A lone glutamate sits near the middle of this binding site, the only acidic residue in a long helical stripe of leucines and isoleucines edged with lysines. The site belongs to a Type I restriction modification DNA specificity domain-containing protein from Flavobacteriaceae.

Target sequence: MKLSNIAKITSGINGRRNPEGSIYYLSARDFISSHEIDTQTAPSLMPSSKMDRHFLEKGDVLVLSKGHHGFTAHTYQGEKQPAVASSIFMVLKNIESTVMPKYLVWFINLSTTQNELIKYGRGSVLPAINKTILGDLTIDVPDLKTQHIIVTLDQLKKQETRIIKQLDQLKTTKLELQLKSKTI

The starting design, a 90-residue minibinder: DDEDDEDEEDEIEEEEKKIAKEILELIKRAIKFVEKILPDKDDGGFFKELKKMIDALKEAVKKGKGTEEVLRKFRKFFKAIMDRLIDSLQ

Structure prediction before any mutation:
């Protein structure tokens, strides 16, 4: 199924950051994972009537349109409201009810999918994709139970990886203390 | 100097306890998900084995056992859950 048939693809907006702003202006650095915004992210955009149709809603998907590290997708879970995406993102809105937003993010973030996007992307120095390239992406859409199992497996595996990394860092710290104690 | 070393060891011990609790919470969520998705009773005793593992893990966390023992139990248990969930996909 083409992505353009699953969701409406729009662009993020340009804006000037202002510390007194009341609207969250989401950039790539605000996402600490596929589904999570940094808790320290603060609002930074002044209200404007042109923003009304650009406000993010829970279940919207943001896809980076350029970057050296790929066209990473993220879900907006409804935290940090009201919010708009910066123009570095394309936004997938009105996602079909037969497709879980988190499943769509998982599929777009697959290495095979990213390689396909890079292949059709433009620019030799900083790869970029547009609405047409992203919209022409073919998404495999199994039933919702299968989507839910896949999303849960992915989340569990990522949490396992994070825990193992934390323990390895702790083992490294313990070794450093042990070795330092031998220098006296 | 000994006071400085003791403070660093205390911070490591606190981090170990935090990680052990995170492992326990992850395993609890994984079991709850498996029970919801695979409601059929398994004559192979898979759910009985999972419950024994969670009880052993709870005891290890309560007693302040080393995180390496908890991690070994976690990885074996987690692989079993992942394999069962993957097998459920058709």
């Amino acid at each position: 199924m083409k992505l353009s048939n699953i969701a409406k693809i729009t662009s993020g907006i340009n804006g000037r950051r202002n510390p007194e702003g009341s609207i969250y202006y989401l950039s790539a650095r605000d996402f600490i994972s596929s589904h999570e915004i940094d808790t320290q992210t603060a609002p930074s955009l002044m209200p404007s009537s042109k923003m009304d149709r650009h406000f993010l809603e829970k279940g919207d998907v943001l896809v980076l349109s350029k970057g050296h590290h790929g066209f990473t997708a993220h879900t907006y879970q409804g935290e940090k409201q009201p919010a708009v995406a910066s123009s570095i993102f394309m936004v997938l809105k009105n996602i079909e009810s037969t497709v879980m937003p988190k499943y769509l993010v998982w599929f777009i973030n697959l290495s095979t999918t990213q390689n396909e996007l890079i292949k059709y992307g433009r620019g030799s120095v900083l790869p970029a994709i547009n609405k047409t390239i992203l919209g022409d992406l073919t998404i495999d859409v199994p039933d919702l139970k299968t989507q839910h199992i896949i999303v849960t497996l992915d989340q569990l595996k990522k949490q396992e990886t994070r825990i193992i990394k934390q323990l390895d860092q702790l083992k490294t710290t313990k070794l450093e203390l042990q070795l330092k104690s031998k220098t006296i | 100097d000994d006071e400085d070393d003791e403070d660093e060891e205390d911070e490591i011990e606190e981090e170990e306890k935090k990680i052990a609790k995170e492992i326990l919470e992850l395993i609890k969520r994984a079991i709850k998900f498996v029970e919801k998705i695979l409601p059929d009773k398994d004559d192979g005793g898979f759910f009985k084995e999972l419950k024994k593992m969670i009880d052993a893990l709870k005891e290890a966390v309560k007693k302040g056992k080393g995180t390496e023992e908890v991690l070994r139990k976690f990885r074996k248990f987690f692989k079993a859950i992942m394999d069962r969930l993957i097998d459920s996909l058709q």

The binder lays its first and third helices along the stripe, on which that glutamate is E160. Every residue numbered above 90 here is the target's, and all the others named are the binder's. Each mutant is made from the best design so far and compared with it. All structures and binding effects are computed, and it would take experiments to confirm them.

## Histidine at position 33

What does F33H, in the first helix, do to binding? The modelled interaction stays about as strong, and F33 is kept. Phenylalanine lies against the target's H148, I149 and T152, whereas the smaller, more polar histidine holds only T152. The binder's I37 picks up H148 and T152, which may compensate, although contacts with L156 and K157 are also lost farther along.

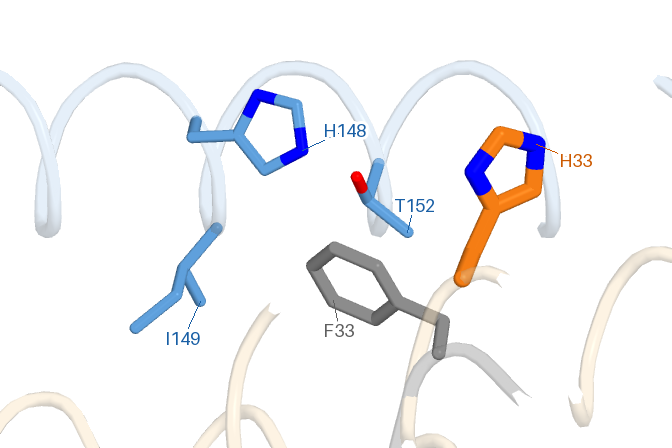
F33H, with the old side chain in gray, the new one in orange, and target residues H148, I149 and T152 in blue. Each close-up shows one of several predicted models, with close polar atoms joined by dashes; the text follows the consensus of the predictions, so the two can differ.

## Valine at 81, methionine at 85

How does the third helix take I81V together with L85M? This mutant is predicted to bind more tightly and becomes the best design so far. Position 81 has no lasting target contact either way, while position 85 rests on the target's L153 before and after. The binder's F33 gains L153, and a few other contacts fade. Flexible methionine may fit this nonpolar patch better, but neither change is tested alone.

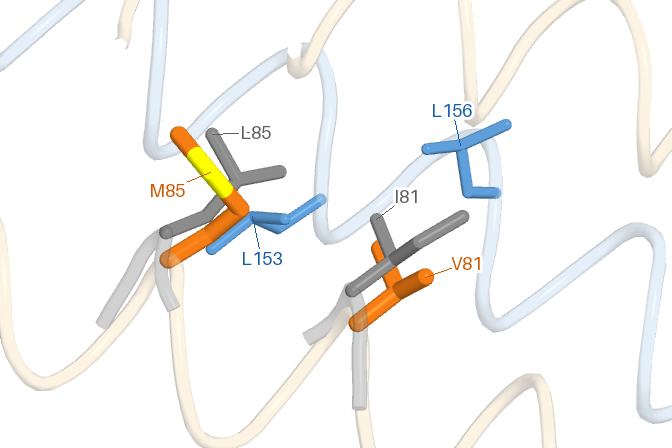
L85M and I81V, shown with target residues L153 and L156.

## Aspartate at 8, serine at 75

What if E8D and R75S shorten a side chain in each contacting helix? The pair is expected to reduce affinity and is dropped. Aspartate still reaches the target's L177, as glutamate does. Arginine, however, leans on I164, while serine only grazes it and E160. Losing the long hydrocarbon stem of arginine is a plausible cause, though E8D could contribute.

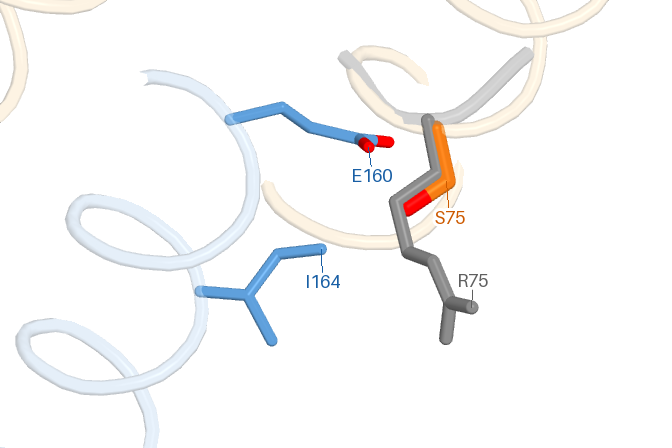
R75S beside target residues E160 and I164.

## Valines at 74 and 86

Does trimming the third helix with F74V and I86V matter? Predicted binding hardly moves, and neither change is kept. The F74 ring covers the target's E160 and I163, whereas valine just brushes E160 and I164. Position 86 stays at the fringe of L153. Meanwhile the binder's M82 takes over L156 and K157 from F78, so neighbors may be absorbing the loss.

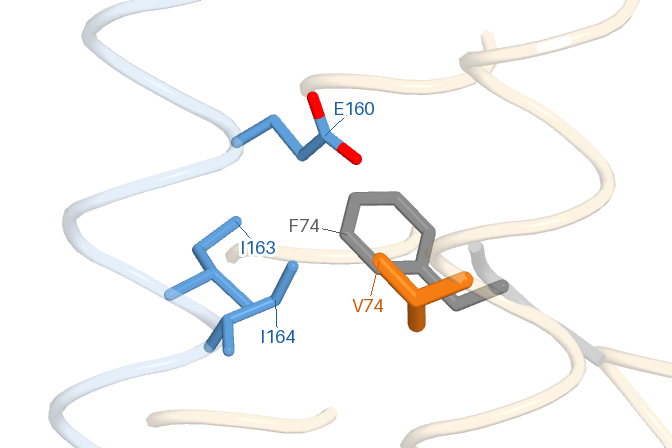
F74V with target residues E160, I163 and I164.

## Charges at 74 and 78

What happens when F74E and F78R replace two rings in the third helix with charges? The modelled interaction gets far weaker, and the mutant is discarded. R78 forms a salt bridge with the target's E160 but gives up the phenylalanine's contacts with L156 and K157. E74 loses I163 and brings a negative charge close to E160, and the binder's R75 slips off I164. Repulsion and lost nonpolar contact probably outweigh the new bridge.

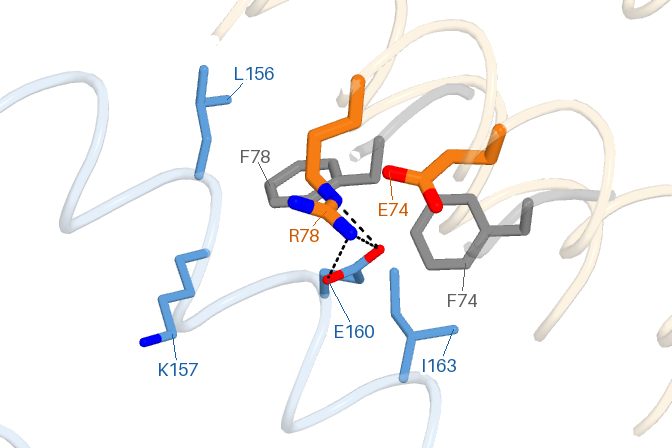
F78R and F74E with target residues L156, K157, E160 and I163.

## Methionine at 78

How does F78M fare on its own? It is expected to enhance affinity, and it joins the best design so far. Methionine keeps the ring's contacts with the target's L156 and E160 but lets go of K157. The binder's M82 now reaches L156 and K157, and A30 regains L156. A slimmer side chain that is still nonpolar may let its neighbors settle against the target.

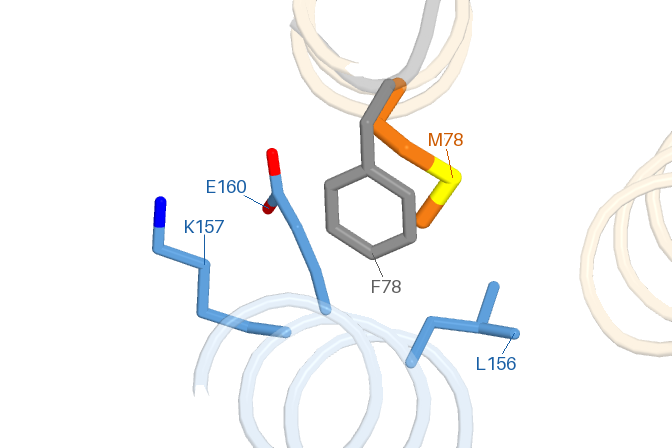
F78M next to target residues L156, K157 and E160.

## Alanine at 71, phenylalanine at 82

What comes of shifting bulk along the third helix with L71A and M82F? By the model, this mutant is more likely to bind, so both changes are carried forward. Alanine nearly loses the leucine's hold on the target's I164 and L167, while F82 meets L153, L156 and K157 just as methionine does. Elsewhere in the binder, F74 gains I164, M85 gains I149, F33 trades L153 for H148, and M78 leaves L156. The ring may fill its patch more fully, but the credit belongs to the pair.

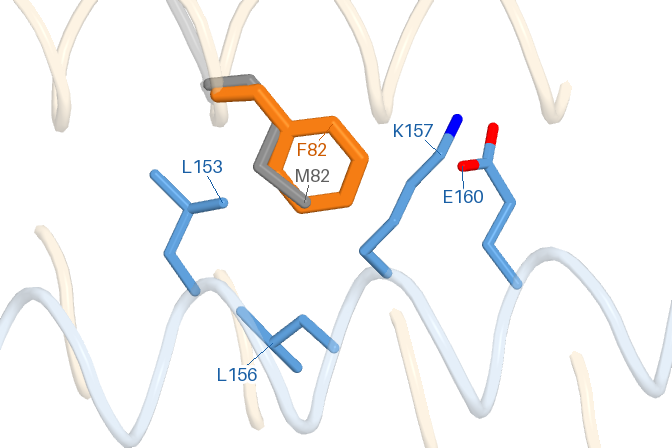
M82F among target residues L153, L156, K157 and E160.

## Glutamate at 10, methionine at 23

Do D10E and I23M, both in the first helix, make a difference? They are expected neither to help nor to hurt, and are left out. Position 10 has no steady partner on the target in either form. Methionine at 23 touches I163 as isoleucine does, suggesting that either nonpolar shape serves there.

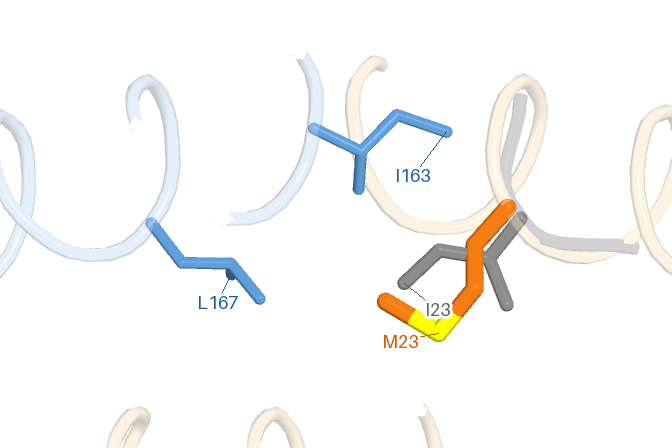
I23M near target residues I163 and L167.

## Proline at 8, isoleucine at 16

What about E8P and E16I, early in the first helix? Predicted affinity is much the same, so the best design so far stands. Proline sits more firmly on the target's L177 than glutamate does. Isoleucine at 16 gives up a salt bridge to K174 and only skims L170, which the binder's I19 picks up and I12 releases. Either the bridge is worth little or the gains offset it.

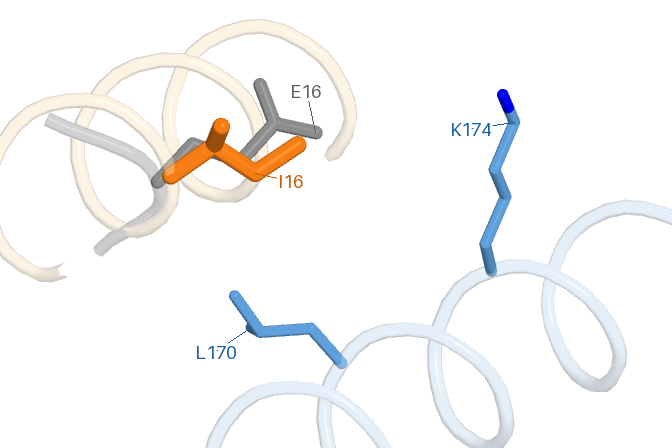
E16I with target residues L170 and K174.

## Arginine at 5, glutamine at 26

How does the first helix respond to D5R with L26Q? The modelled interaction holds roughly level, and neither change is adopted. Arginine loses the aspartate's salt bridge to the target's K180 and its contact with L177, merely brushing S181. Glutamine keeps Q159 and I163 and replaces the leucine's nonpolar contact with L156 by a hydrogen bond to its backbone. That bond may repay the cost of placing a polar group in the stripe.

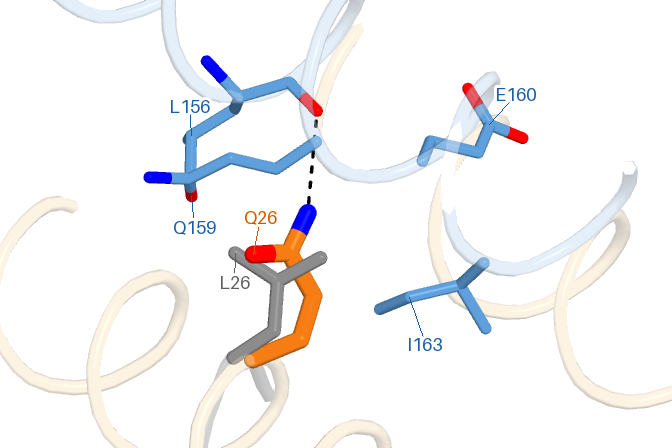
L26Q among target residues L156, Q159, E160 and I163.

## Glycine at 5, isoleucine at 16

What if D5G and E16I remove two acidic side chains at once? The mutant is predicted to bind about as tightly as before and is set aside. The salt bridges to the target's K180 and K174 both vanish, glycine makes no lasting contact, and isoleucine scarcely reaches L170. These bridges seem to add little, as is common for charge pairs exposed to water.

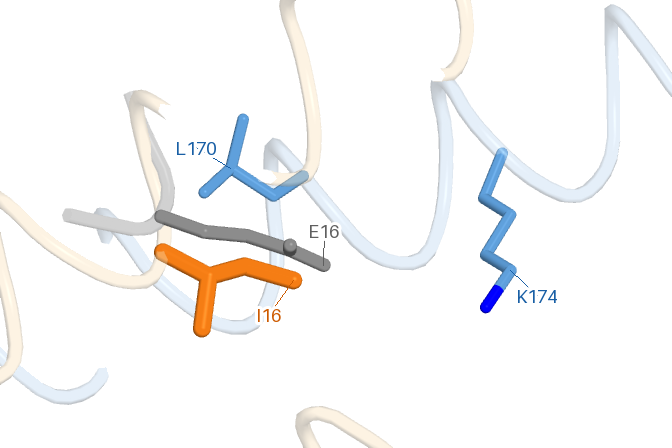
E16I beside the target's L170 and K174.

## Isoleucine at 16, proline at 66

And how does E16I fare alongside G66P, in a binder loop? Expected affinity is again essentially unchanged, and the design stays as it is. Position 66 keeps clear of the target in both forms. This time isoleucine rests properly on the target's L170, still without the K174 bridge. With three different companion changes giving the same answer, E16 looks dispensable.

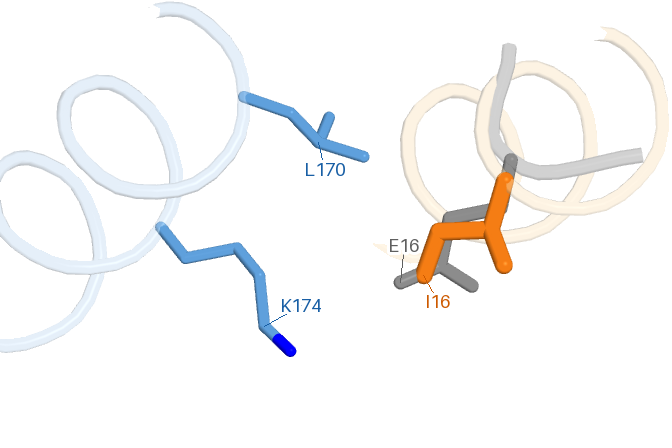
E16I, drawn with target residues L170 and K174.

## Aspartate at 9, valine at 74

What follows from E9D in the first helix and F74V in the third? By the model, binding is about equally likely, so neither is retained. The shorter aspartate loses the target's L177, and valine keeps I164 but not E160 or I163. The binder's F33 moves from H148 onto L153 and L156, as L26 and A30 leave L156. The contacts do not clearly explain why these losses cost so little.

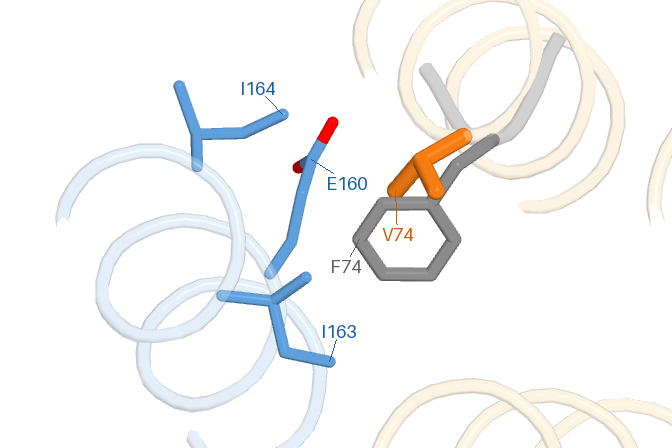
F74V near the target's E160, I163 and I164.

## Valine at 12, tryptophan at 37

Does it matter if I12V shrinks one end of the first helix while I37W enlarges the other? The prediction shows no real shift in binding, and both isoleucines stay. Valine holds the target's L170 and K174 but drops T173, and the binder's I19 gains L170. Tryptophan exchanges I149 for K145 and H148, so its bulk appears to relocate the contact toward the more polar end of the site.

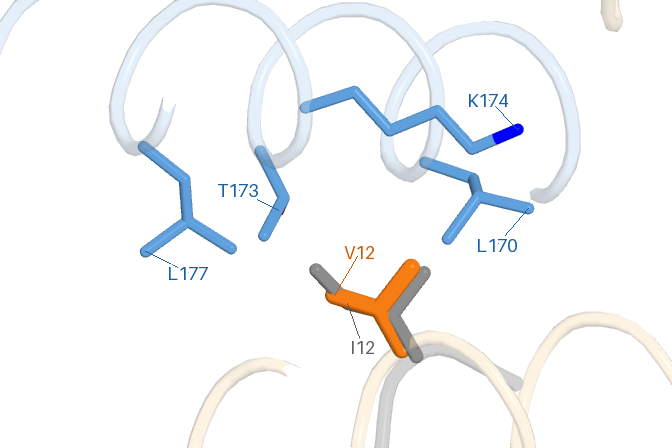
I12V with target residues L170, T173, K174 and L177.

## Histidine at 5, asparagine at 22

What is the effect of making the first helix less acidic with D5H and E22N? Modelled affinity remains about where it was, and the changes are not taken up. Histidine loses the target's L177 and the K180 bridge, leaving a faint touch on I184. Asparagine lies against I163 as glutamate does, a contact that presumably needs no charge.

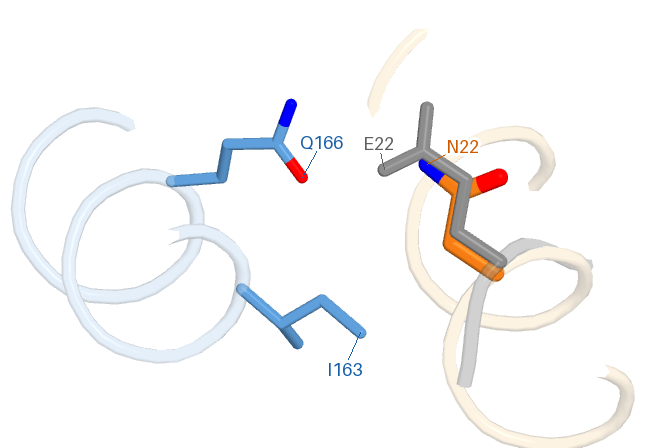
E22N next to target residues I163 and Q166.

## Leucine at 74

How does F74L do as a single change? It is predicted to leave binding about the same, and F74 remains. Leucine meets the target's E160, I163 and I164 just as the ring does, while contacts around L156 reshuffle. Taken with the valine mutants, this suggests that a nonpolar side chain here need not be aromatic.

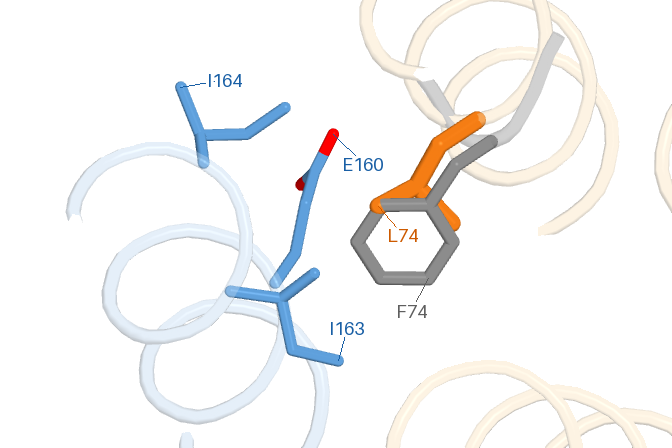
F74L with target residues E160, I163 and I164.

## The resulting design

The best design overall carries L71A, F78M, I81V, M82F and L85M, all in the third helix. It is predicted to bind far more tightly than the starting design, and its interface is modelled with confidence.

Final sequence: DDEDDEDEEDEIEEEEKKIAKEILELIKRAIKFVEKILPDKDDGGFFKELKKMIDALKEAVKKGKGTEEVARKFRKFMKAVFDRMIDSLQ

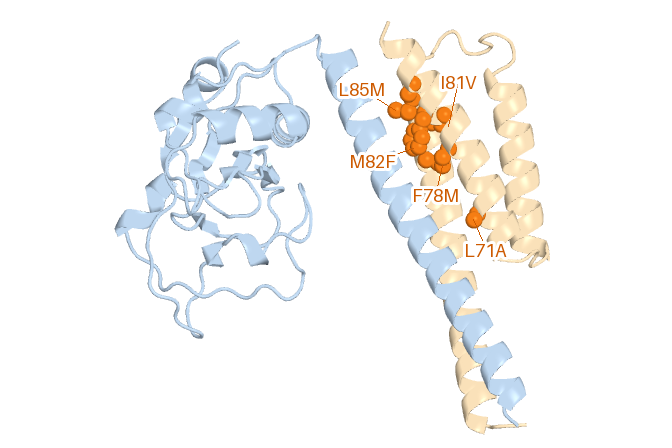
The whole final complex, with the target in pale blue, the binder in pale orange, and side chains that differ from the start as orange spheres.

The predictions favor a binder that covers the target's stripe, from I149 to L177, with mostly nonpolar side chains. In the first helix, I12, I19, I23, L26, A30, F33 and I37 supply much of that cover, and several tolerate substitution. In the third helix, the favored arrangement has M78 against the target's E160, F82 and M85 over L153 and L156, and I86 and L89 extending the contact toward T146. Only methionine at 78 shows a predicted benefit on its own, since F82 arrives with A71 and M85 with V81. Position 74 accepts phenylalanine, leucine or valine, and the long R75 seems worth keeping against I164.

The salt bridges from D5 and E16 to the target's lysines appear optional. What the predictions discourage is shortening positions 8 and 75 together and, above all, placing glutamate at 74 with arginine at 78. Although the target's E160 offers a charge to pair with, the modelled interaction is stronger with nonpolar side chains at those two positions.